This minibinder of 94 residues is designed against an HTH araC/xylS-type domain-containing protein from Gammaproteobacteria. Every structure and every change in binding described here comes from computation, and none from measurement.

Target: MQPRPIAETSSPFPSPTQGLDWGNDHHHARIANVLRHMQAHFAEPLDINALADIASMSQSSLHQHFNAVTNASPLQYIKAIRLHRAQHLLSDSQLSVSEAAWEAGYQSLSQFSREYKRLFGDVPSRAVGSVVG

Starting design: SAADFKILVESNLFYLYQKLMYMINNDASLKDMEKQLKAMKRSVKSFEKEIKKAPISKESRKEIEEILEEIKELVKEAEEAIKEKKKEDKERKR

Predicted complex (target, then binder):
């Protein structure tokens, strides 16, 4: 089974786990700010210090609260964003594999191809030129 | 805010779905895939309850509910993929 491209909106989806209070937790608003930053800057090198500053948290606290919201580390999450965006670019535009990798923030085409195939089950070149509705 | 609520909902389910697809595409055990699928279903149900309580506009609530419906379709597709893999395993025993 191949994963389907996620819709063109820039919207990943969270899960409320036990103890997550969406309406009353100042930590959730801070993590929302981190997520907005990562979605706007996913192609830039990951800077944990900058994310911690955005959240007004220590790095340790950032990892804890980020994981509670996303079920991932910031590194795991940004890789997922990058690969999803690259898949979208390959199917929705006329970008080459190398152009999509560059736009997604990869500096190594071989690393991109390996990580892409690991996540989606197929090589990036197979997605080139596909129309997404 | 509604925007904060939306991105938190979207971020959590995005990664859970990616993790499930990773498992399917890398031949994780049926047990692990079913466990992940159940976790994702629980998360969707929890979000449905939270959105009903959230202090957001009717328009924002509808927007987030539409996102949840899209995710439920993805969960259904993943569930069918797991069922097909389970059926294939049974046929190999025949």
């Amino acid at each position: 089974m191949q994963p389907r491209p996620i819709a063109e909106t820039s919207s990943p989806f969270p899960s409320p786990t036990q103890g997550l209070d969406w309406g009353n937790d100042h930590h959730h608003a801070r993590i929302a700010n981190v997520l907005r930053h990562m979605q706007a800057h996913f192609a830039e090198p990951l800077d944990i210090n900058a994310l911690a500053d955005i959240a007004s948290m220590s790095q340790s606290s950032l990892h804890q609260h980020f994981n509670a919201v996303t079920n991932a580390s910031p590194l795991q999450y940004i890789k997922a964003i990058r690969l999803h965006r690259a898949q979208h670019l390959l199917s929705d535009s006329q970008l080459s594999v190398s152009e999509a990798a560059w736009e997604a923030g990869y500096q190594s085409l071989s690393q991109f191809s390996r990580e892409y195939k690991r996540l989606f089950g197929d090589v990036p070149s197979r997605a080139v030129g596909s129309v997404v509705g | 805010s509604a925007a904060d609520f939306k991105i938190l909902v979207e971020s959590n389910l995005f990664y859970l779905y990616q993790k499930l697809m990773y498992m399917i595409n890398n031949d994780a055990s049926l047990k692990d895939m079913e466990k992940q699928l159940k976790a994702m279903k629980r998360s969707v149900k929890s979000f449905e309850k939270e959105i009903k309580k959230a202090p957001i506009s009717k328009e924002s609530r509808k927007e987030i509910e539409e996102i949840l419906e899209e995710i439920k379709e993805l969960v259904k597709e993943a569930e069918e993929a797991i069922k097909e893999k389970k059926k294939e395993d049974k046929e190999r025993k025949r």

The binder lays its first helix across the target. Its Asp4 forms a salt bridge with target Arg36, while Ile7 and Leu8 rest around target Ala32. Further along, Phe14 and Tyr15 meet the helix bearing target Tyr77, and Asn25 and Asn26 hydrogen-bond to the target backbone at Leu119 and Arg118. From the binder's second helix, Phe47 and Glu50 join Phe5 against target Trp22.

Would Ile7Ala/Phe47Tyr/Glu50Leu be preferred over the starting design? No, the start is predicted to bind far better. Alanine shortens a side chain that lay against target Ala32, Leu35, Arg36 and Gln39, and the other substitutions alter partners of target Trp22. The variant finds no reliable placement, and no single substitution can be blamed.

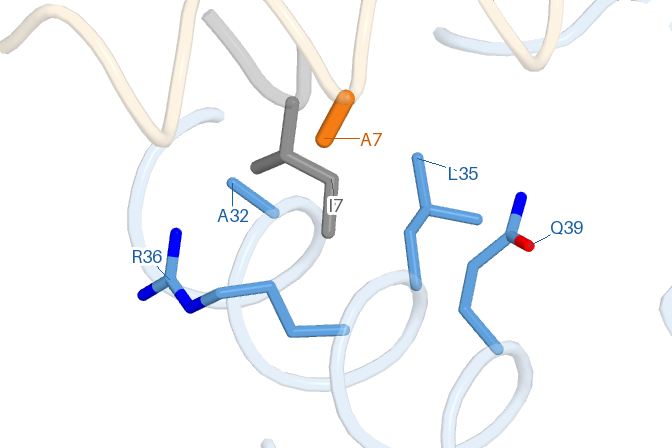
Ile7Ala beside target Ala32, Leu35, Arg36 and Gln39, with the old side chain gray, the new one orange and target residues blue. Each close-up shows one of several predicted models, with close polar atoms joined by dashes; the text follows the consensus of the predictions, so the two can differ.

Does Ser46Asp make the binder bind better? Yes, predicted binding goes up. The serine on the second helix had no lasting partner, whereas aspartate hydrogen-bonds to target Ser15, which its carboxylate may reach more easily. The pose shifts, bringing binder Ala39 against target Phe13 and binder Phe47 against target Pro16 and Thr17. This variant becomes the current lead.

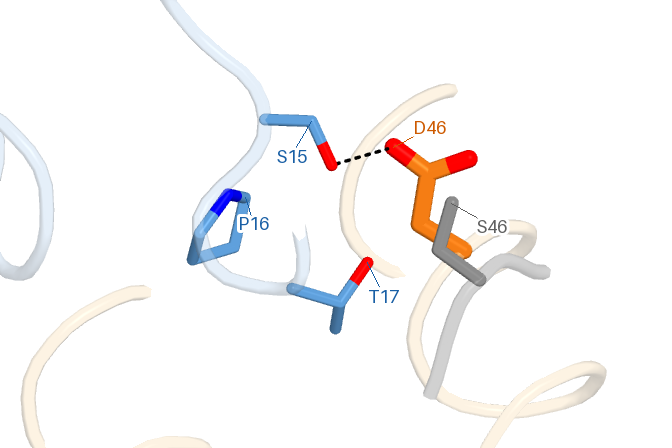
Ser46Asp with target Ser15, Pro16 and Thr17.

Does Glu50Ala affect how the binder holds the target? It doesn't appear to in the prediction. Glutamate touches target Thr17 and Leu20, and alanine keeps only Thr17. The long acidic side chain seems dispensable here, but removing it gains nothing, so the lead stays.

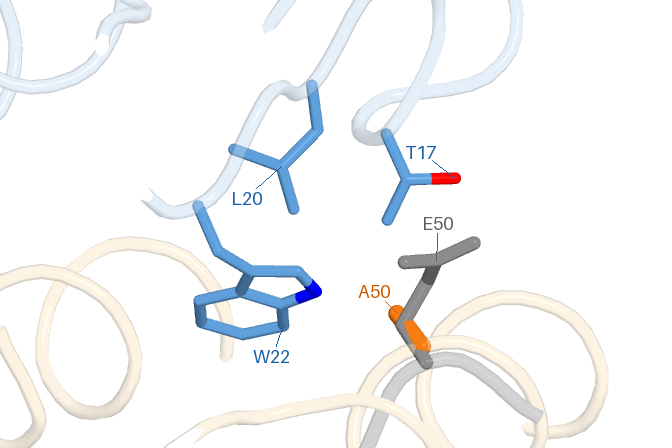
Glu50Ala with target Thr17, Leu20 and Trp22.

How would Phe47His change engagement with the target? It is predicted to weaken it greatly. Phenylalanine rests on target Pro16 and Thr17, while the histidine variant has no dependable pose. A smaller, more polar ring is probably a poor cover for proline's nonpolar surface.

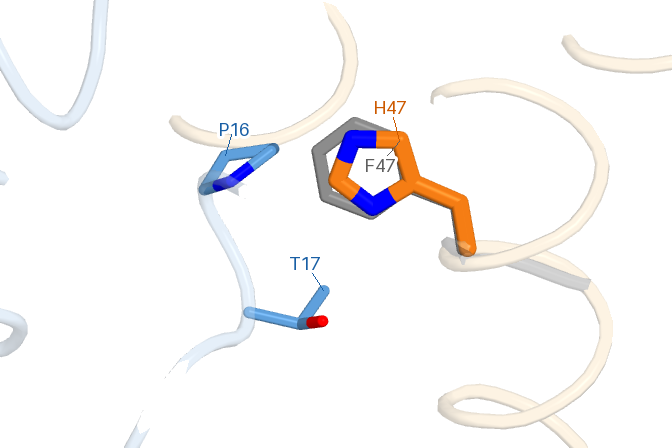
Phe47His laid onto the earlier design's pose, with target Pro16 and Thr17.

Would Asp46Met be preferred over the current lead? No, the lead is expected to bind far better. Methionine cannot readily replace the hydrogen bond to target Ser15, and the binder's placement becomes uncertain. The position seems to suit a short polar group better than a long greasy one.

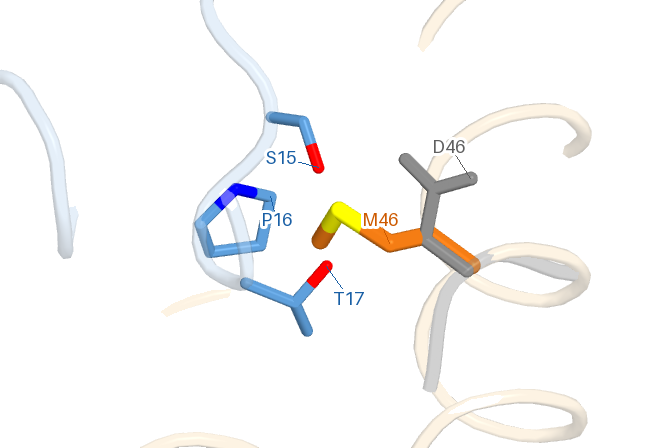
Asp46Met laid onto the earlier design's pose, with target Ser15, Pro16 and Thr17.

Does Phe47Val improve binding? No, the modelled binding is worse. Valine is nonpolar but loses phenylalanine's hold on target Pro16 and Thr17, and binder Ala39 leaves target Phe13. Taken with histidine, this suggests that position 47 needs both size and hydrophobic character.

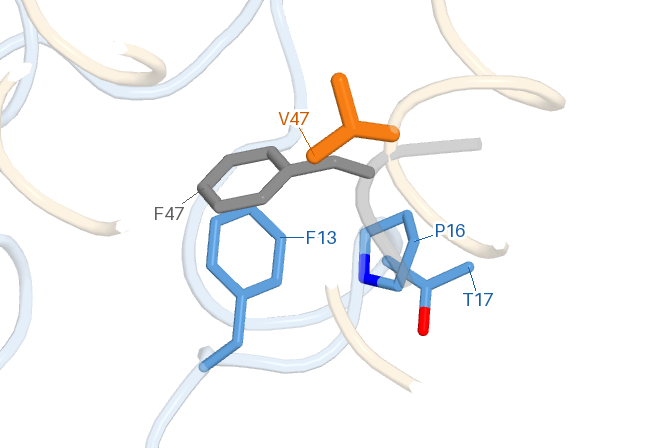
Phe47Val with target Phe13, Pro16 and Thr17.

Does Ser1Ile/Gln18Trp/Tyr22Gln affect binding? It seems to: predicted binding weakens. Isoleucine turns a glancing touch on target Trp22 into packing, and tryptophan adds target Ala80 to the existing Leu119 contact. However, the new Gln22 gives up tyrosine's hydrogen bond and packing with target Arg118. That loss may outweigh the gains, though this round cannot separate them.

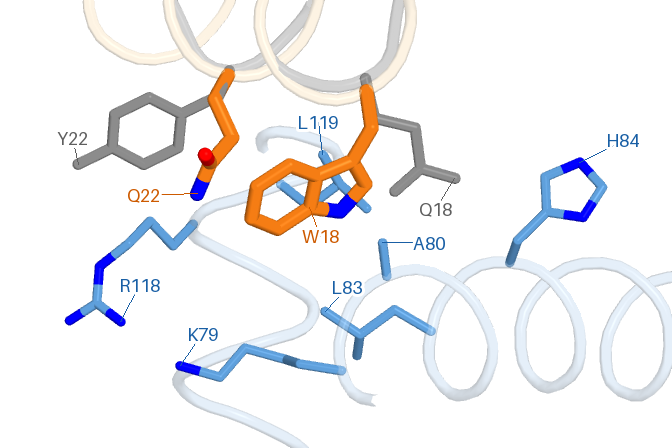
Gln18Trp and Tyr22Gln with target Lys79, Ala80, Leu83, His84, Arg118 and Leu119.

How would Phe14Leu/Lys35Val/Glu50Tyr change engagement? The computed engagement is weaker, with no trustworthy pose. Binder Phe14 had been nestled among target Tyr77, Ala80, Ile81 and His84, Lys35 touched target Pro12, and Glu50 touched target Thr17 and Leu20. Leucine may underfill the ring's site, but the other substitutions could also be responsible.

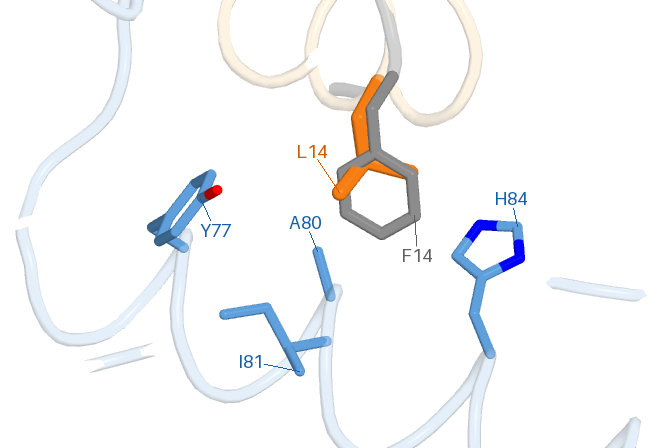
Phe14Leu with target Tyr77, Ala80, Ile81 and His84.

Would Asn25Arg be favored over the current lead? No, its predicted binding is far worse. Asparagine hydrogen-bonds to the target backbone at Leu119 and Phe120 and sits against Gly121. The arginine variant cannot be placed with confidence, perhaps because so long a side chain overshoots these nearby backbone groups.

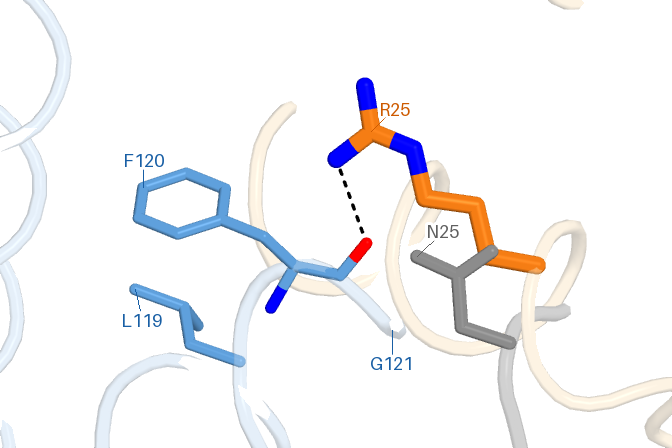
Asn25Arg with target Leu119, Phe120 and Gly121.

Does Gln18Tyr help the binder bind? Yes, binding is predicted to rise. Glutamine touched only target Leu119, while tyrosine spans Leu119 and Ala80, and binder Leu8 regains an earlier contact with target Ala32. A flat ring plausibly covers this nonpolar patch better. Tryptophan reached the same patch, but its companion substitutions obscured its effect. Tyr18 joins Asp46 in the current lead.

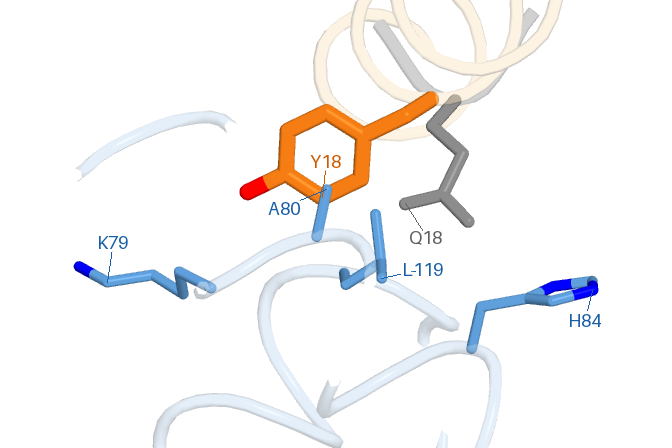
Gln18Tyr with target Lys79, Ala80, His84 and Leu119.

Does Phe5Tyr/Tyr15Gln/Lys19Tyr alter binding? It seems to: predicted binding drops sharply, and the pose is left in doubt. Binder Phe5 lay on target Leu20 and Trp22, and Lys19 had no regular partner. Binder Tyr15 stretched across target Asn71, Ala72, Gln76, Tyr77 and Ala80, so losing that ring is a plausible cause, though untested alone.

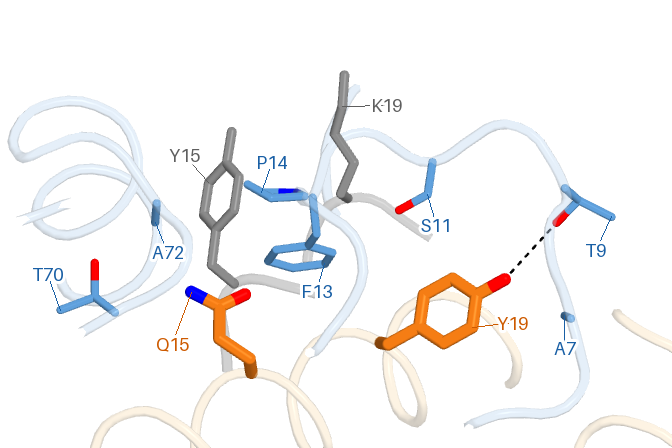
Tyr15Gln and Lys19Tyr with target Ala7, Thr9, Ser11, Phe13, Pro14, Thr70 and Ala72.

How would Leu8Gln change the hold on the target? It is expected to weaken it greatly. Leucine fits among target His28, Ala32 and Val69, and with glutamine no convincing pose emerges. Burying an amide in this largely nonpolar spot probably sheds water without supplying replacement hydrogen bonds.

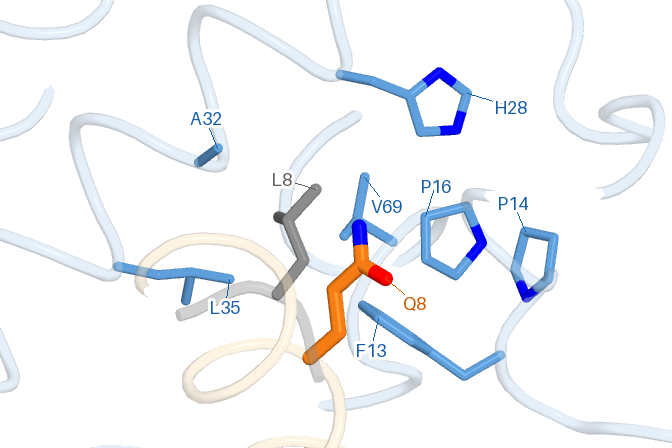
Leu8Gln with target Phe13, Pro14, Pro16, His28, Ala32, Leu35 and Val69.

Would Arg42Gln be preferred over the current lead? No, neither is predicted to bind better. Arginine on the second helix only grazes target Ser11, and glutamine makes no persistent contact, so there seems little to lose. Arg42 stays.

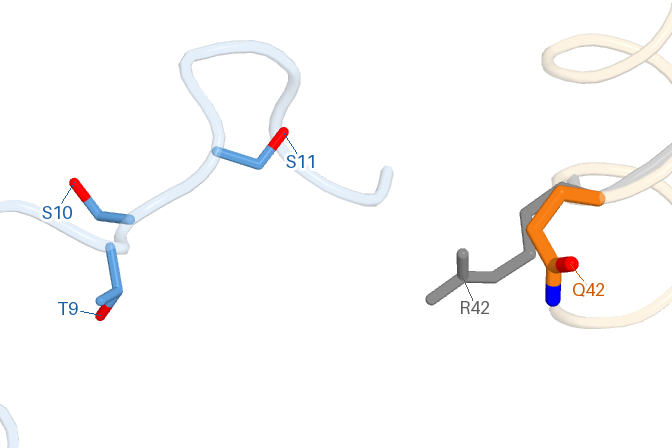
Arg42Gln with target Thr9, Ser10 and Ser11.

Does Phe5Tyr alone make the binder bind better? Yes, predicted binding goes up by a large margin. The ring leaves target Leu20 and Trp22 and merely brushes His28, so its own contacts do not explain the gain. The pose shifts: binder Leu8 reaches target Ile31, and binder Tyr18 trades target Ala80 for packing and a hydrogen bond with His84, while binder Asp46 lets go of target Ser15. The benefit may lie in this reseating. Tyr5 enters the current lead, showing that a helpful substitution can hide within an unfavorable combination.

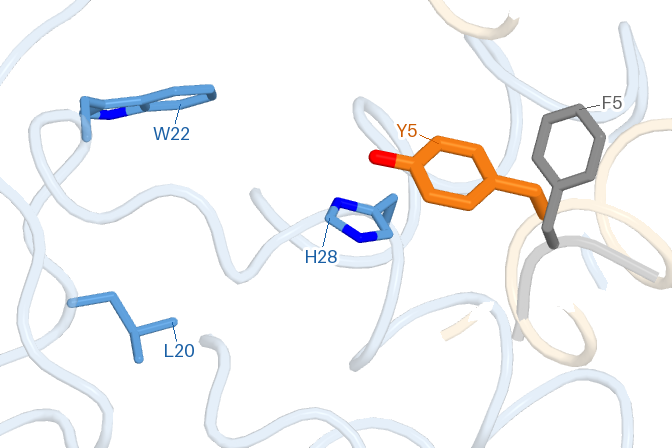
Phe5Tyr with target Leu20, Trp22 and His28.

Does Arg42Glu affect binding? It seems to: the computed binding is far weaker. Neither side chain holds the target steadily, yet the pose moves, and the new contacts of binder Leu8 with target Ile31 and binder Tyr18 with target His84 disappear. Since neutral glutamine was tolerated in the previous lead, the negative charge may be the trouble, although no direct contact shows why.

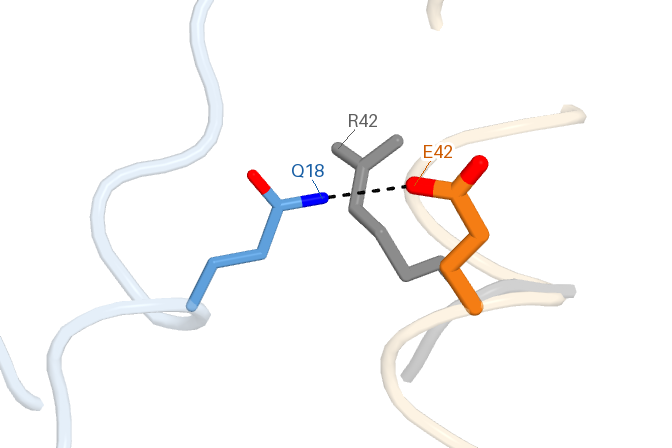
Arg42Glu with the old binder laid onto the new pose, beside target Gln18.

How would Ile7Thr/Leu16Gln/Tyr17Lys change engagement? It is predicted to strengthen it. Threonine keeps isoleucine's packing on target Ala32 and Leu35, drops Gln39, and hydrogen-bonds to Arg36. Gln16 exchanges leucine's contact with target Asn71 for a hydrogen bond to the Thr70 backbone. Binder position 17 has no steady partner before or after, and binder Tyr18 loses its hydrogen bond to target His84 while regaining Ala80. The new polar contacts may help, but credit belongs to the group, and all three substitutions are kept.

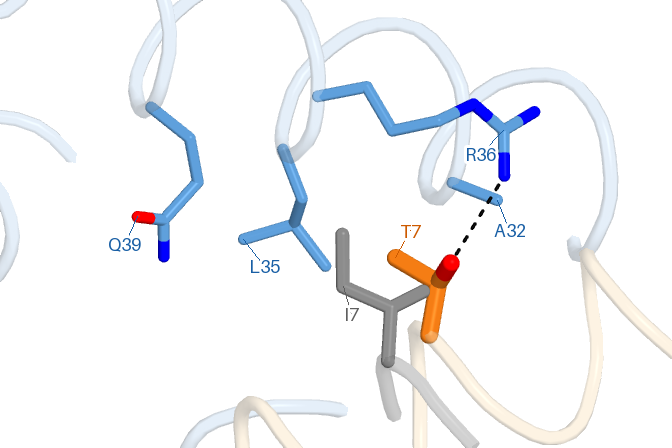
Ile7Thr with target Ala32, Leu35, Arg36 and Gln39.

The best design overall carries Phe5Tyr/Ile7Thr/Leu16Gln/Tyr17Lys/Gln18Tyr/Ser46Asp. It is predicted to bind far better than the start, with a confidently modelled interface.

Final design: SAADYKTLVESNLFYQKYKLMYMINNDASLKDMEKQLKAMKRSVKDFEKEIKKAPISKESRKEIEEILEEIKELVKEAEEAIKEKKKEDKERKR

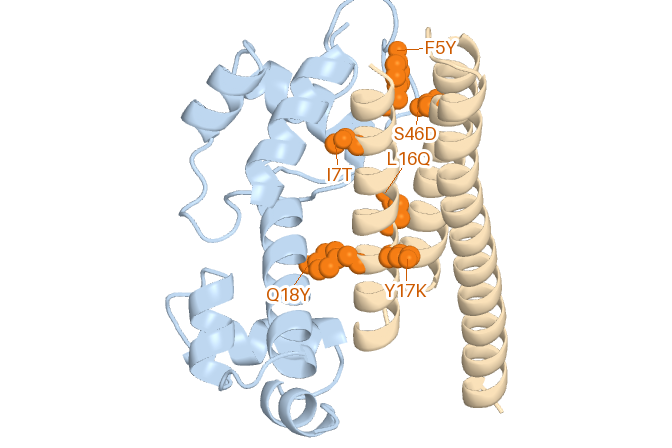
The whole final complex, with the target pale blue, the binder pale orange and the side chains that differ from the start as orange spheres.

For this target, the predictions favor a long helix with a nonpolar center and polar contacts around it. Binder Leu8 fills the site around target Ile31, Ala32 and Val69, and the rings of Phe14, Tyr15 and Tyr18 cover the surface from target Tyr77 to Leu119. Tyrosine is preferred to phenylalanine at binder position 5, near target His28. Binder Asp4 and Thr7 engage target Arg36, Ser11 hydrogen-bonds to target Tyr77, and Asn12, Gln16, Asn25 and Asn26 bond to the target backbone.

On the binder's second helix, the predictions favor a large hydrophobic ring at 47, which finishes against target Trp22, and aspartate at 46, although its hydrogen bond does not persist. They argue against glutamine at 8, arginine at 25, glutamate at 42, methionine at 46, and histidine or valine at 47. Removing the rings at 14, 15 or 22 also looks risky, though each was tried only alongside other substitutions.